Biochemist: The target is Hemerythrin from Permianibacter, and the binder is a 65-residue minibinder.
Target sequence: MTRLPPMRWTRLYSVGHPTMDAQHQKLFVLVNELIQMQDTDSISQQQAIRETLPKLALYAEKHFHAEEMLMAKAKAEHLDNHRQKHAALLNQVTELQYKVGKGEFPPFQEVLLFLRYWLAEHILVTDKRYAPAMAKLLIENELTNGTQASVEALELW
Starting binder: MSWFEKVREQFLERFKDNGGEEEERLIAIAALLSEDGEDEEKDKEEVAEVLAELDKLIEQFKSYR

Here is the predicted structure of the unmutated complex.
Amino acid sequence: MTRLPPMRWTRLYSVGHPTMDAQHQKLFVLVNELIQMQDTDSISQQQAIRETLPKLALYAEKHFHAEEMLMAKAKAEHLDNHRQKHAALLNQVTELQYKVGKGEFPPFQEVLLFLRYWLAEHILVTDKRYAPAMAKLLIENELTNGTQASVEALELW
Amino acid sequence: MSWFEKVREQFLERFKDNGGEEEERLIAIAALLSEDGEDEEKDKEEVAEVLAELDKLIEQFKSYR
């Protein structure tokens, strides 16, 4: 089997908003915690899924909500479609969580391939579409207030 | 059908059922890169990089046995 490289953050994945980019990078970190386990035994791999998958699902859910709120504030196009894509992505992870909770573990490489595609494709295809609206929002906030508007409501723990 | 086959089919059907979705991706990427016309050659390179990354990800799904 081919060893999967870690997900590397590059400028290619930037959506033009520092808070969203930081949250996307945290999702990369969580997926990479699993990728780094691909050369370990199956018991260690299953334990890594049990520990990391709930963190990934919870962080993704909160991130998607923050992203949707930001898109609404920026008046980004296609928000309803974006929400639907987020719901479908969360459902796929929830189905995996349900299987794992019953002790049903797919082959570890399948989980890794799924999570890599799941995250990278969404950012590169769907999220990139909102980047112009986010850039305009940041500029408008700076011109209106002379300082950054309240960004604290978008930060995640 | 295995869980992996199910999720792989769900992702691949997005390309089949919406022949315009790939075009929408290219349009979105181009729109992101076209706001500044001063570095058109760099914008073309970035679009090519995004498409290459997407092709690699899709091939990993399609070729897995």
């Amino acid at each position: 089997m081919t060893r999967l490289p870690p997900m590397r953050w590059t400028r290619l994945y930037s959506v033009g908003h520092p808070t969203m980019d930081a949250q996307h990078q945290k999702l990369f970190v969580l997926v990479n915690e699993l990728i780094q386990m691909q050369d370990t035994d199956s018991i260690s791999q299953q334990q890594a899924i049990r520990e990391t998958l709930p963190k990934l699902a919870l962080y993704a859910e909160k991130h998607f909500h923050a992203e949707e709120m930001l898109m609404a504030k920026a008046k980004a196009e296609h928000l309803d479609n974006h929400r639907q894509k987020h719901a479908a992505l969360l459902n796929q992870v929830t189905e995996l969580q349900y299987k794992v909770g019953k002790g049903e573990f797919p082959p570890f490489q399948e989980v890794l391939l799924f999570l890599r595609y799941w995250l990278a494709e969404h950012i590169l295809v769907t999220d990139k579409r909102y980047a112009p609206a986010m850039a305009k929002l940041l500029i408008e906030n700076e011109l209106t207030n002379g300082t950054q508007a309240s960004v604290e409501a978008l930060e995640l723990w | 059908m295995s869980w992996f086959e199910k999720v792989r089919e769900q992702f691949l059907e997005r390309f089949k059922d919406n022949g315009g979705e790939e075009e929408e991706r290219l349009i979105a990427i181009a729109a992101l890169l076209s706001e500044d016309g001063e570095d058109e050659e760099k914008d073309k390179e970035e679009v090519a990089e995004v498409l290459a990354e997407l092709d690699k990800l899709i091939e990993q799904f399609k070729s897995y046995r």
Structures and verdicts here are all computed, not measured: each effect on binding is inferred from how a structure prediction model rated the interface. First variant: F15Y/I29T, both on the binder's helix 1. Were the binder to carry these, how would it fare against the parent?

Structural biologist: In the parent, Phe15 only grazes the target's Tyr117, and Ile29 only grazes its Leu124. The variant is likely better than the parent. Tyr15 now hydrogen-bonds to target Glu121, while Thr29 has no lasting contact. A hydroxyl able to reach an acid may explain the gain, though the two changes came together. Both are carried forward.

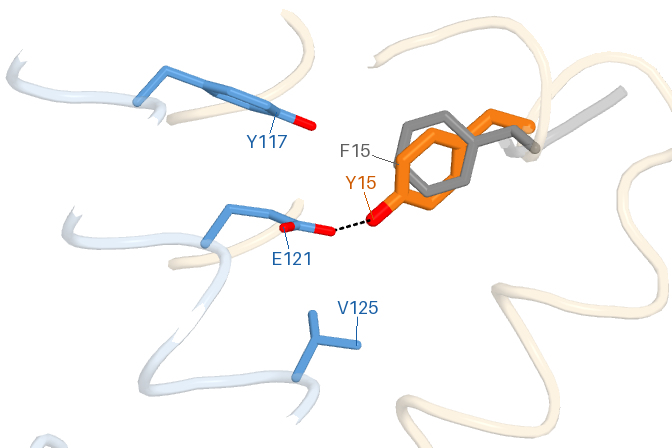
F15Y, with the old side chain in gray, the new one in orange and target residues Tyr117, Glu121 and Val125 in blue. Dashes in these pictures mark polar contacts in a single prediction; the text follows the consensus of the predictions, so the two can differ.

Biochemist: Next is L54M, on helix 2. Leu54 packs against target Val125. How does the change affect binding?

Structural biologist: It is predicted to erode binding, so the parent stays. Met54 itself touches more, reaching Glu121, Leu124 and Val125. But Tyr15 loses its hydrogen bond to Glu121, and the binder's Glu49 loses both its salt bridge with target Arg11 and its packing on target Leu12. Those lost polar contacts probably outweigh the extra packing.

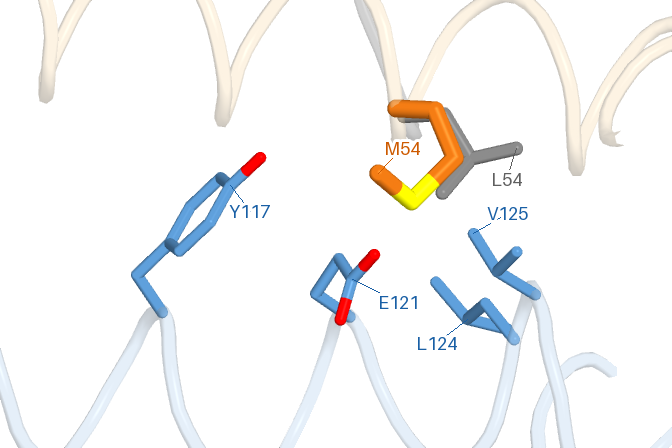
L54M, drawn with target residues Tyr117, Glu121, Leu124 and Val125.

Biochemist: F11S/E22L/L32R, all on helix 1: good idea or bad idea? Phe11 looks busy, packed against Leu89, Gln92, Phe114, Tyr117 and Trp118 of the target.

Structural biologist: It is, whereas Glu22 has no steady contact and Leu32 just brushes Lys128. Good idea: affinity is predicted to rise, and all three changes join the parent. The binder shifts its pose. Ser11 hydrogen-bonds to Gln92 and still packs on Tyr117, and Leu22 packs on Leu124. Arg14 and the backbone of Val7 also gain hydrogen bonds to Gln92. Arg32 sits near Lys128, a like-charge pairing unlikely to help. The new polar contacts may pay for the lost aromatic, but no single change can claim the credit.

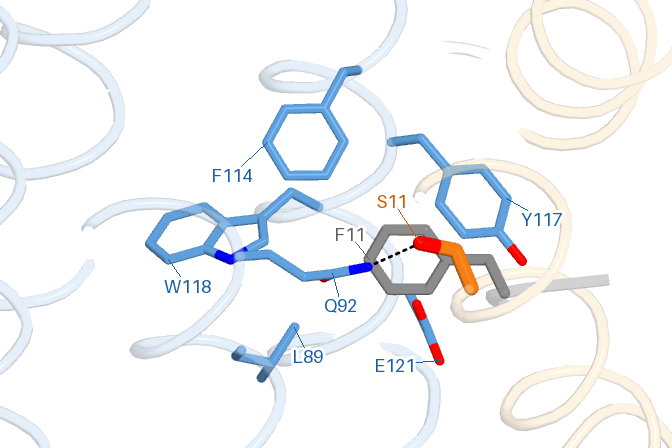
F11S, with target residues Leu89, Gln92, Phe114, Tyr117, Trp118 and Glu121.

Biochemist: Now S11H/L57F. Ser11 has the contacts you just described, and Leu57, on helix 2, packs on target Arg116 and Tyr117. How would this variant compare?

Structural biologist: Likely far worse than the parent, which stays as it was. The model no longer settles on a trustworthy pose, so there are no new contacts to read. Both side chains are bulkier than those they replace, and crowding is a plausible cause, but the pair can't be untangled.

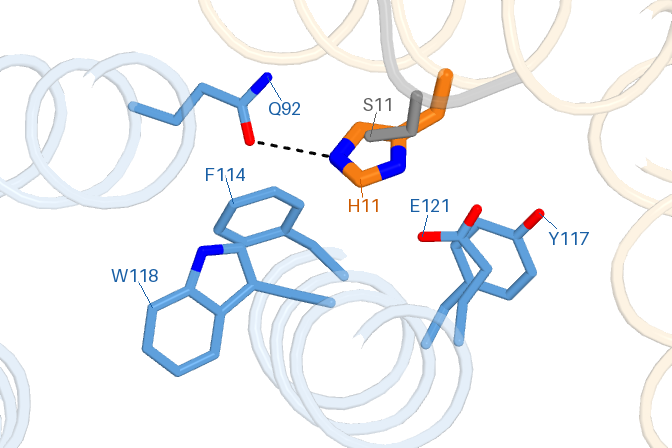
S11H, shown with target residues Gln92, Phe114, Tyr117, Trp118 and Glu121.

Biochemist: Q10M/E21S, both on helix 1. What happens to binding?

Structural biologist: Gln10 hydrogen-bonds to target Gln92, while Glu21 has no steady contact. The variant is predicted to weaken binding, and the parent is kept. Met10 makes only slight contact with Gln92, Ser21 still finds nothing, and the hydrogen bonds to Gln92 from Arg14 and the Val7 backbone vanish too. Methionine can't replace glutamine's side-chain hydrogen bond, which probably matters here.

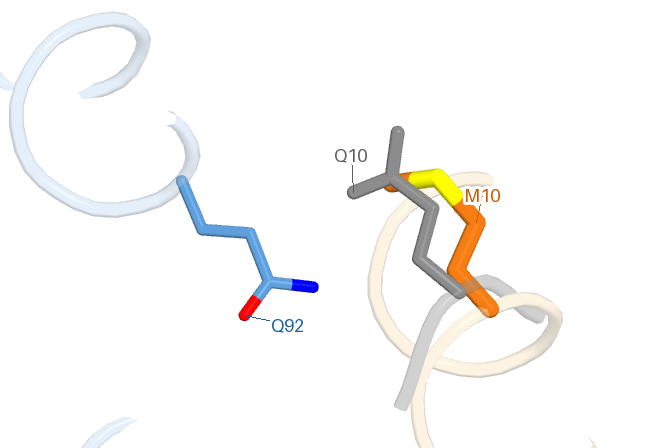
Q10M, beside target residue Gln92.

Biochemist: Q60T/Y64V, then: good or bad? Position 60 is on helix 2, and 64 is in the loop after it.

Structural biologist: Gln60 hydrogen-bonds to target Arg116, and Tyr64 packs on Gln109, Glu110 and Leu113. Bad idea; binding is predicted to drop, and the parent stands. Thr60 packs on Leu113 instead, and Val64 on Met1 and Glu110. Trp3 and Arg14 pick up contacts, but Ser11 and the Val7 backbone lose their hydrogen bonds to Gln92. Two shorter side chains probably cover this end of the site less well.

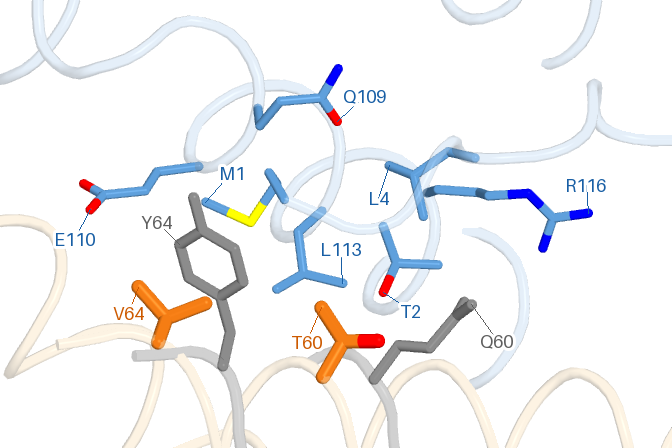
Y64V and Q60T, with target residues Met1, Thr2, Leu4, Gln109, Glu110, Leu113 and Arg116.

Biochemist: Back to Gln10 and its hydrogen bond to target Gln92, this time with Q10S alone. How would that fare?

Structural biologist: Likely worse than the parent, so it isn't adopted. Ser10 still hydrogen-bonds to Gln92, yet the bonds from Ser11 and the Val7 backbone to that residue are lost, as is the binder Leu12's packing on Tyr117. Keeping a polar group isn't enough; glutamine's greater length may matter as well.

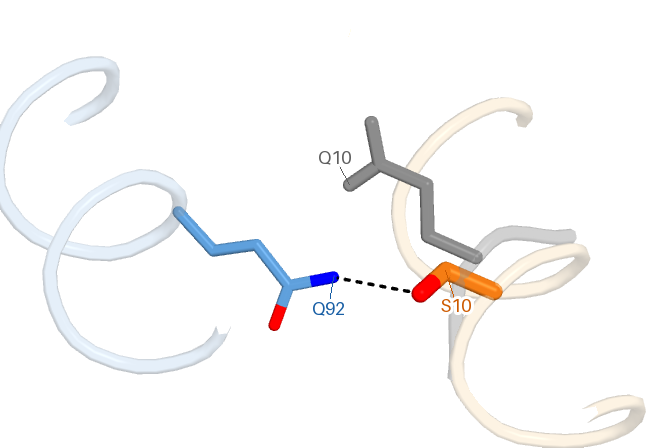
Q10S, beside target residue Gln92.

Biochemist: Y15F/V50I/L57R touches both helices. What does it do to binding?

Structural biologist: In the parent, Tyr15 packs on target Tyr117 and Val125, Val50 on Leu12, and Leu57 on Arg116 and Tyr117. The variant is predicted to damage binding severely, and the parent is unchanged. Again no reliable pose emerges. Arg57 would put a positive charge where the parent's leucine meets Arg116, a likely source of repulsion, though three changes at once leave the blame open.

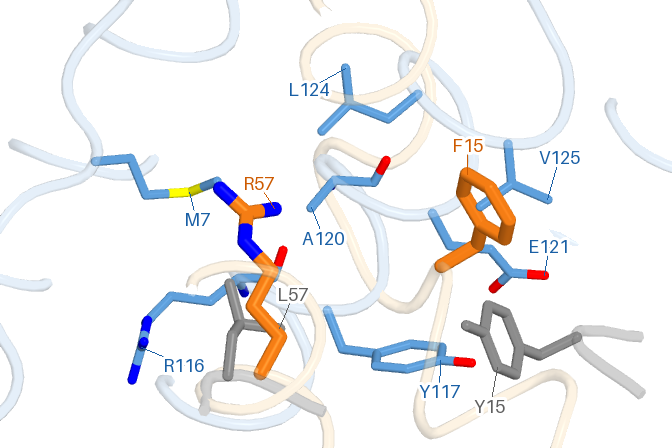
Y15F and L57R, with the variant laid onto the earlier design's pose, near target residues Met7, Arg116, Tyr117, Ala120, Glu121, Leu124 and Val125.

Biochemist: K6R/R25N, on helix 1. Lys6 has a salt bridge with target Glu95. Arg25 hydrogen-bonds to the backbone of Val125 and packs on Lys128 and Arg129. Good idea or bad?

Structural biologist: Good idea; affinity is predicted to rise, and both changes are carried forward. Arg6 keeps the salt bridge. Asn25 hydrogen-bonds to the backbone of Leu124 and still packs on Lys128. Arg25 had sat close to Arg129, so removing that like-charge clash is the likeliest benefit, though the variant doesn't separate the two changes.

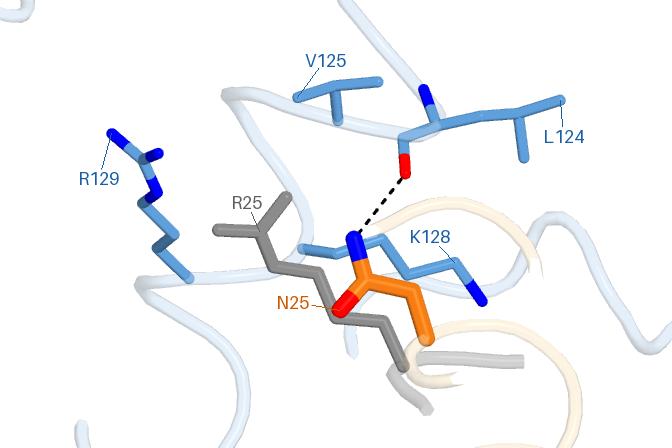
R25N, with target residues Leu124, Val125, Lys128 and Arg129.

Biochemist: Then R6I, which removes the charge facing Glu95 altogether. How would it compare with the parent?

Structural biologist: Likely on par, so the parent stays. Ile6 has no steady contact with the target, and the salt bridge is gone. That bridge seems to add little in the model, perhaps because it is exposed to water.

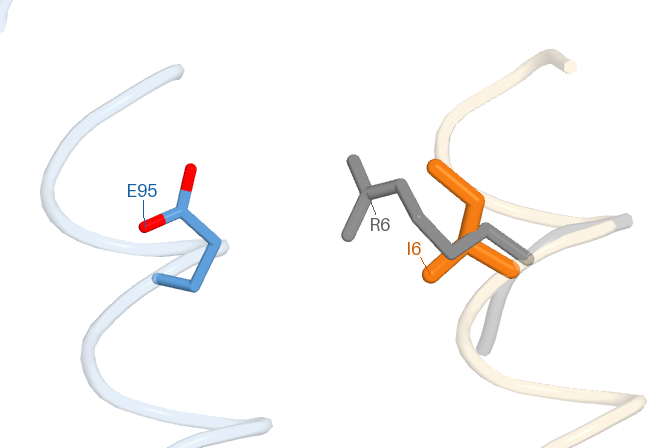
R6I, beside target residue Glu95.

Biochemist: A30L/V47M/Q60M. Ala30, on helix 1, lightly touches target Arg11 and Leu12; Val47, on helix 2, packs on Leu12; Gln60 hydrogen-bonds to Arg116. What is the effect?

Structural biologist: Binding is predicted to stay about as it is, and the parent is retained. Leu30 finds no steady contact and Met47 only skims Leu12, but Met60 packs on Thr2, Leu4 and Leu113. Greasy packing at position 60 may offset the lost hydrogen bond, with the other two changes blurring the picture.

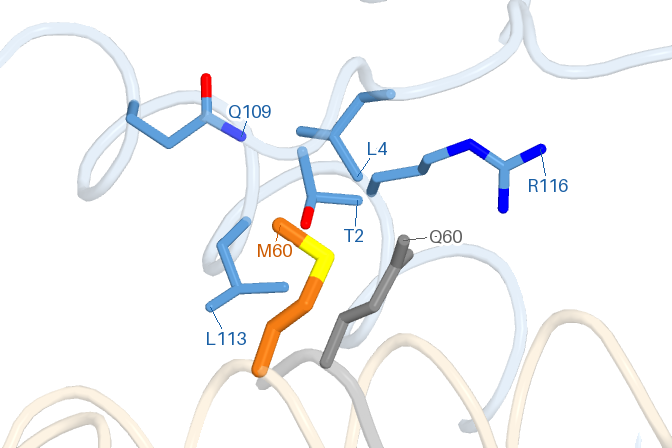
Q60M, with target residues Thr2, Leu4, Gln109, Leu113 and Arg116.

Biochemist: L33I/L57E: good or bad? Leu33, on helix 1, packs on target Arg11, and Leu57 on Arg116, Tyr117 and Ala120.

Structural biologist: Bad idea; binding is predicted to fall sharply, and the parent holds. Ile33 still packs on Arg11. Glu57 gains a salt bridge with Arg116 but gives up Tyr117 and Ala120. A charge is probably a poor trade for that nonpolar packing, even with a partner of opposite charge.

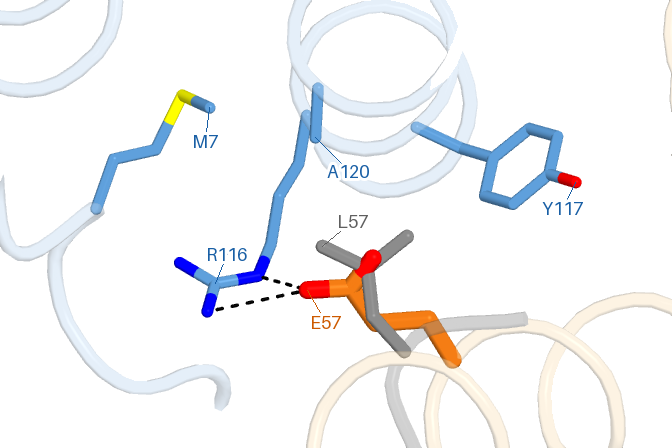
L57E, with target residues Met7, Arg116, Tyr117 and Ala120.

Biochemist: R14S is a single change on helix 1. Arg14 packs on Leu89, hydrogen-bonds to Gln92 and has a salt bridge with Glu121, all on the target. How would the serine fare?

Structural biologist: Likely better than the parent, and it becomes part of it. Ser14 keeps one link, a hydrogen bond to Glu121. Elsewhere, Trp3 gains a hydrogen bond to the backbone of Gln92 and packs on Glu95, while Glu21 packs on Val125. The smaller side chain may let its neighbors settle closer, though the contact list alone doesn't prove it.

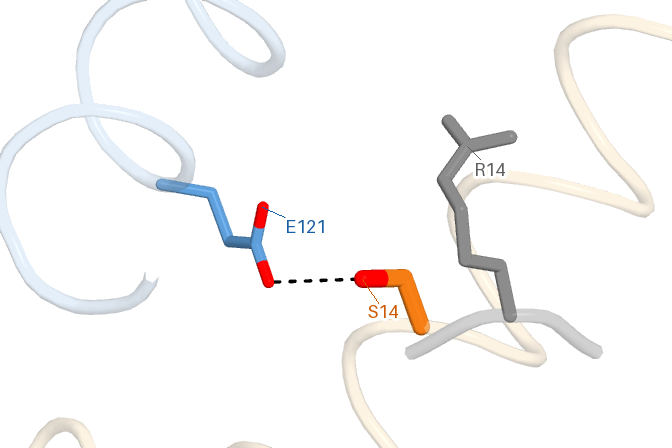
R14S, with the old binder laid onto the new pose, beside target residue Glu121.

Biochemist: V50I by itself, on helix 2. Val50 lightly touches target Leu12, Tyr13 and Leu124. What changes?

Structural biologist: Binding is predicted to hold steady, so the parent is kept. Ile50 packs more firmly on Leu12 and Tyr13, but Tyr15 loses its packing on Tyr117, and the binder's Leu26 its packing on Leu12. The gains and losses seem to cancel.

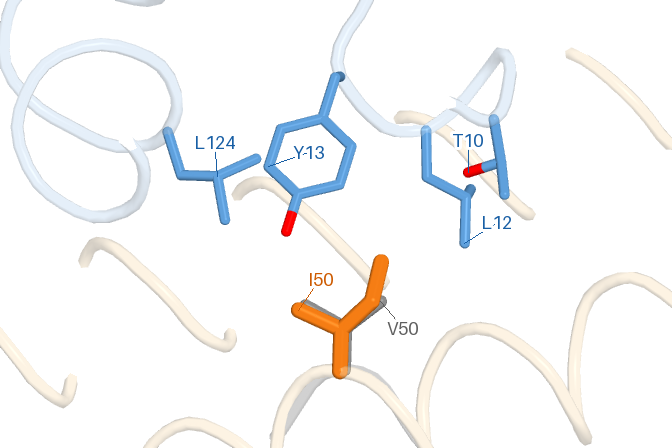
V50I, with target residues Thr10, Leu12, Tyr13 and Leu124.

Biochemist: F4M/L26F/Y64F: good or bad? Phe4 and Leu26 are on helix 1, Tyr64 in the end loop.

Structural biologist: Phe4 packs on target Glu110, Leu26 on Leu12 and Leu124, and Tyr64 on Gln109 and Glu110. Bad idea; a large drop in binding is predicted, and the parent stays. Met4 keeps Glu110 and Phe64 adds Leu113, but Phe26 trades Leu12 for Lys128. The pose shifts, and Ser14 loses its hydrogen bond to Glu121. The bulkier Phe26 may force that shift, but the variant can't confirm it.

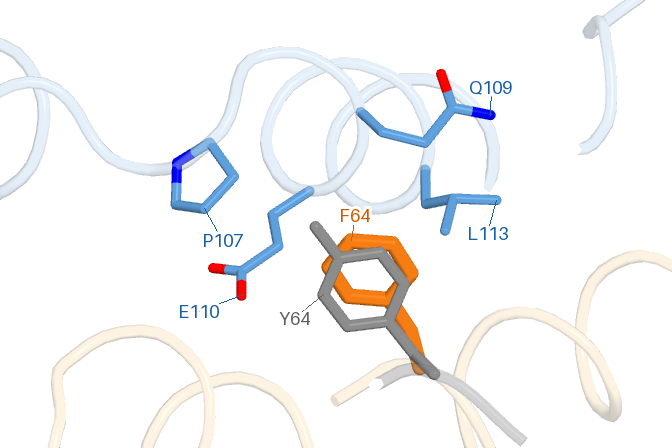
Y64F, with target residues Pro107, Gln109, Glu110 and Leu113.

Biochemist: L57Y tests position 57 alone. Leu57 now packs on target Leu113, Arg116 and Tyr117. How would tyrosine compare?

Structural biologist: Likely worse than the parent, which remains. Tyr57 packs on Arg116 and Ala120, losing Leu113 and Tyr117. The pose moves, and Ser14's hydrogen bond to Glu121 goes with it. A larger, more polar side chain probably doesn't fit this greasy spot.

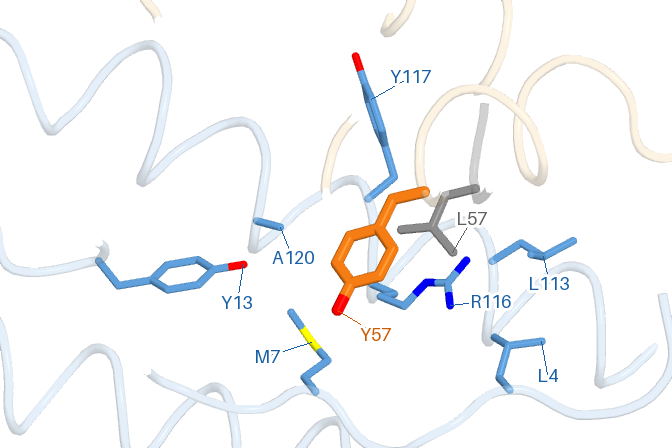
L57Y, with target residues Leu4, Met7, Tyr13, Leu113, Arg116, Tyr117 and Ala120.

Biochemist: D43V/V50I/L54M, all on helix 2. Two of these have come up before. What does the combination do?

Structural biologist: Asp43 has no steady contact, Val50 lightly touches Leu12, Tyr13 and Leu124, and Leu54 packs on Tyr117. Together the changes are predicted to strengthen binding, and all three are carried forward. Val43 grazes target Leu12, Ile50 packs on Leu12 and Tyr13, and Met54 packs on Tyr117, Ala120 and Glu121. Added nonpolar contact is the likely reason. L54M looked unfavorable in an earlier parent, so its effect seems to depend on its surroundings.

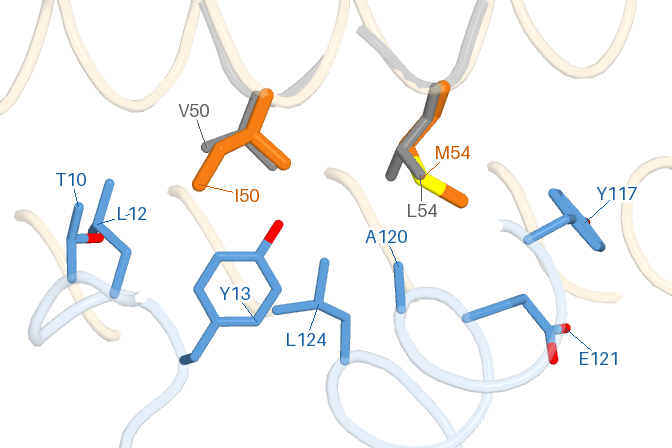
L54M and V50I, with target residues Thr10, Leu12, Tyr13, Tyr117, Ala120, Glu121 and Leu124.

Biochemist: L22M, on helix 1. Leu22 packs on target Glu121, Leu124 and Val125. Good idea or bad?

Structural biologist: Neither, really; binding is predicted to hold steady, and the parent stays. Met22 packs on the same three residues, as you might expect from two nonpolar side chains of similar size.

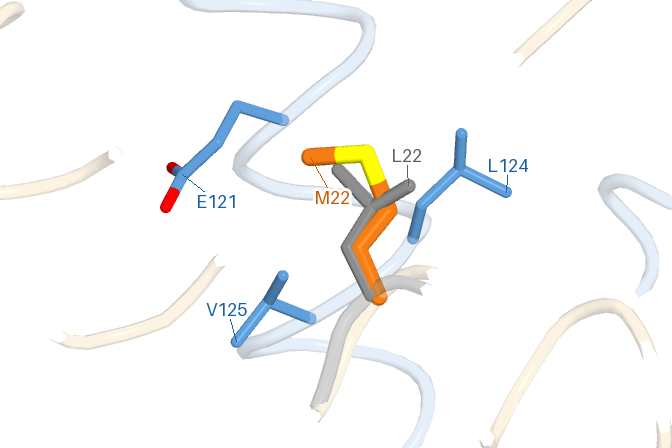
L22M, with target residues Glu121, Leu124 and Val125.

Biochemist: L33G/E53T/Y64F. Leu33 packs on target Arg11 and Leu12, Glu53 has a salt bridge with Arg116, and Tyr64 packs on Met1 and Glu110. How would this fare?

Structural biologist: Likely worse than the parent, so none of it is kept. Gly33 offers only a backbone hydrogen bond to Arg11, Thr53 is barely in reach of Arg116, and Phe64 adds Leu113. Losing a nonpolar side chain and a salt bridge probably costs more than that addition returns, though the shares can't be divided.

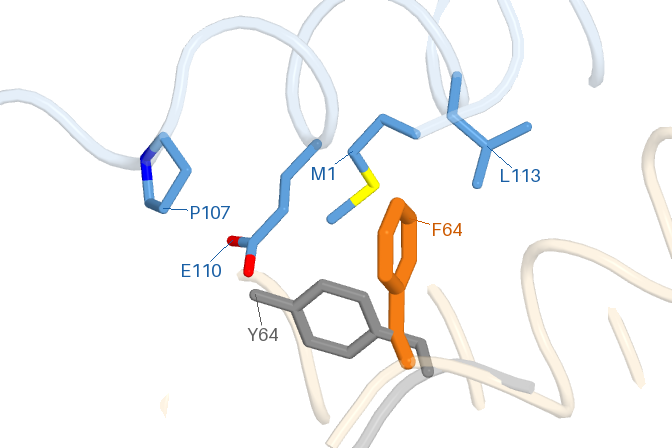
Y64F, with target residues Met1, Pro107, Glu110 and Leu113.

Biochemist: So which design ends up on top?

Structural biologist: The parent that took on D43V/V50I/L54M. It is predicted to bind far better than the starting design.
Final binder: MSWFERVREQSLESYKDNGGELEENLIATAARLSEDGEDEEKVKEEVAEILAEMDKLIEQFKSYR

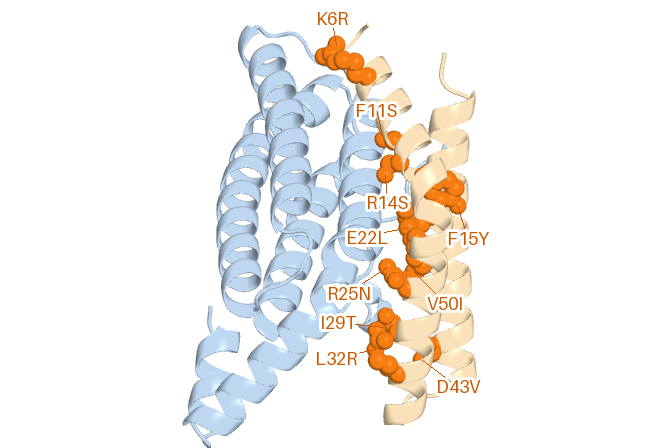
The whole final complex, with the target in pale blue, the binder in pale orange and the side chains that differ from the start as orange spheres.

Biochemist: What does this target want from a binder, then?

Structural biologist: The predictions favor a nonpolar core with well-placed polar contacts around it. Leucine at 57 is the clearest case: tyrosine alone does worse, and variants with phenylalanine, arginine or glutamate there do much worse, though those had companion changes. Position 22 accepts leucine or methionine against Leu124 and Val125. Position 50 takes valine or isoleucine against Leu12 and Tyr13, and methionine at 54 helps only in company.

Biochemist: And the polar positions?

Structural biologist: Keep glutamine at 10, facing Gln92; serine alone is predicted to be worse. At 14, small serine beats arginine. Serine at 11, tyrosine at 15 and asparagine at 25 all arrived in favorable groups, so their own shares are uncertain. The salt bridge from position 6 to Glu95 looks dispensable.

Biochemist: What should a designer avoid?

Structural biologist: Charge or extra bulk at 57, above all. Be wary of placing positive side chains near Lys128 and Arg129; acids suit the target's arginines better, as Glu53 does with Arg116 in the final model. Leu33 and Tyr64 are best left alone for now, since every variant that changed them is predicted to be worse, but always alongside other changes. Finally, retest a change when its surroundings shift, as L54M shows.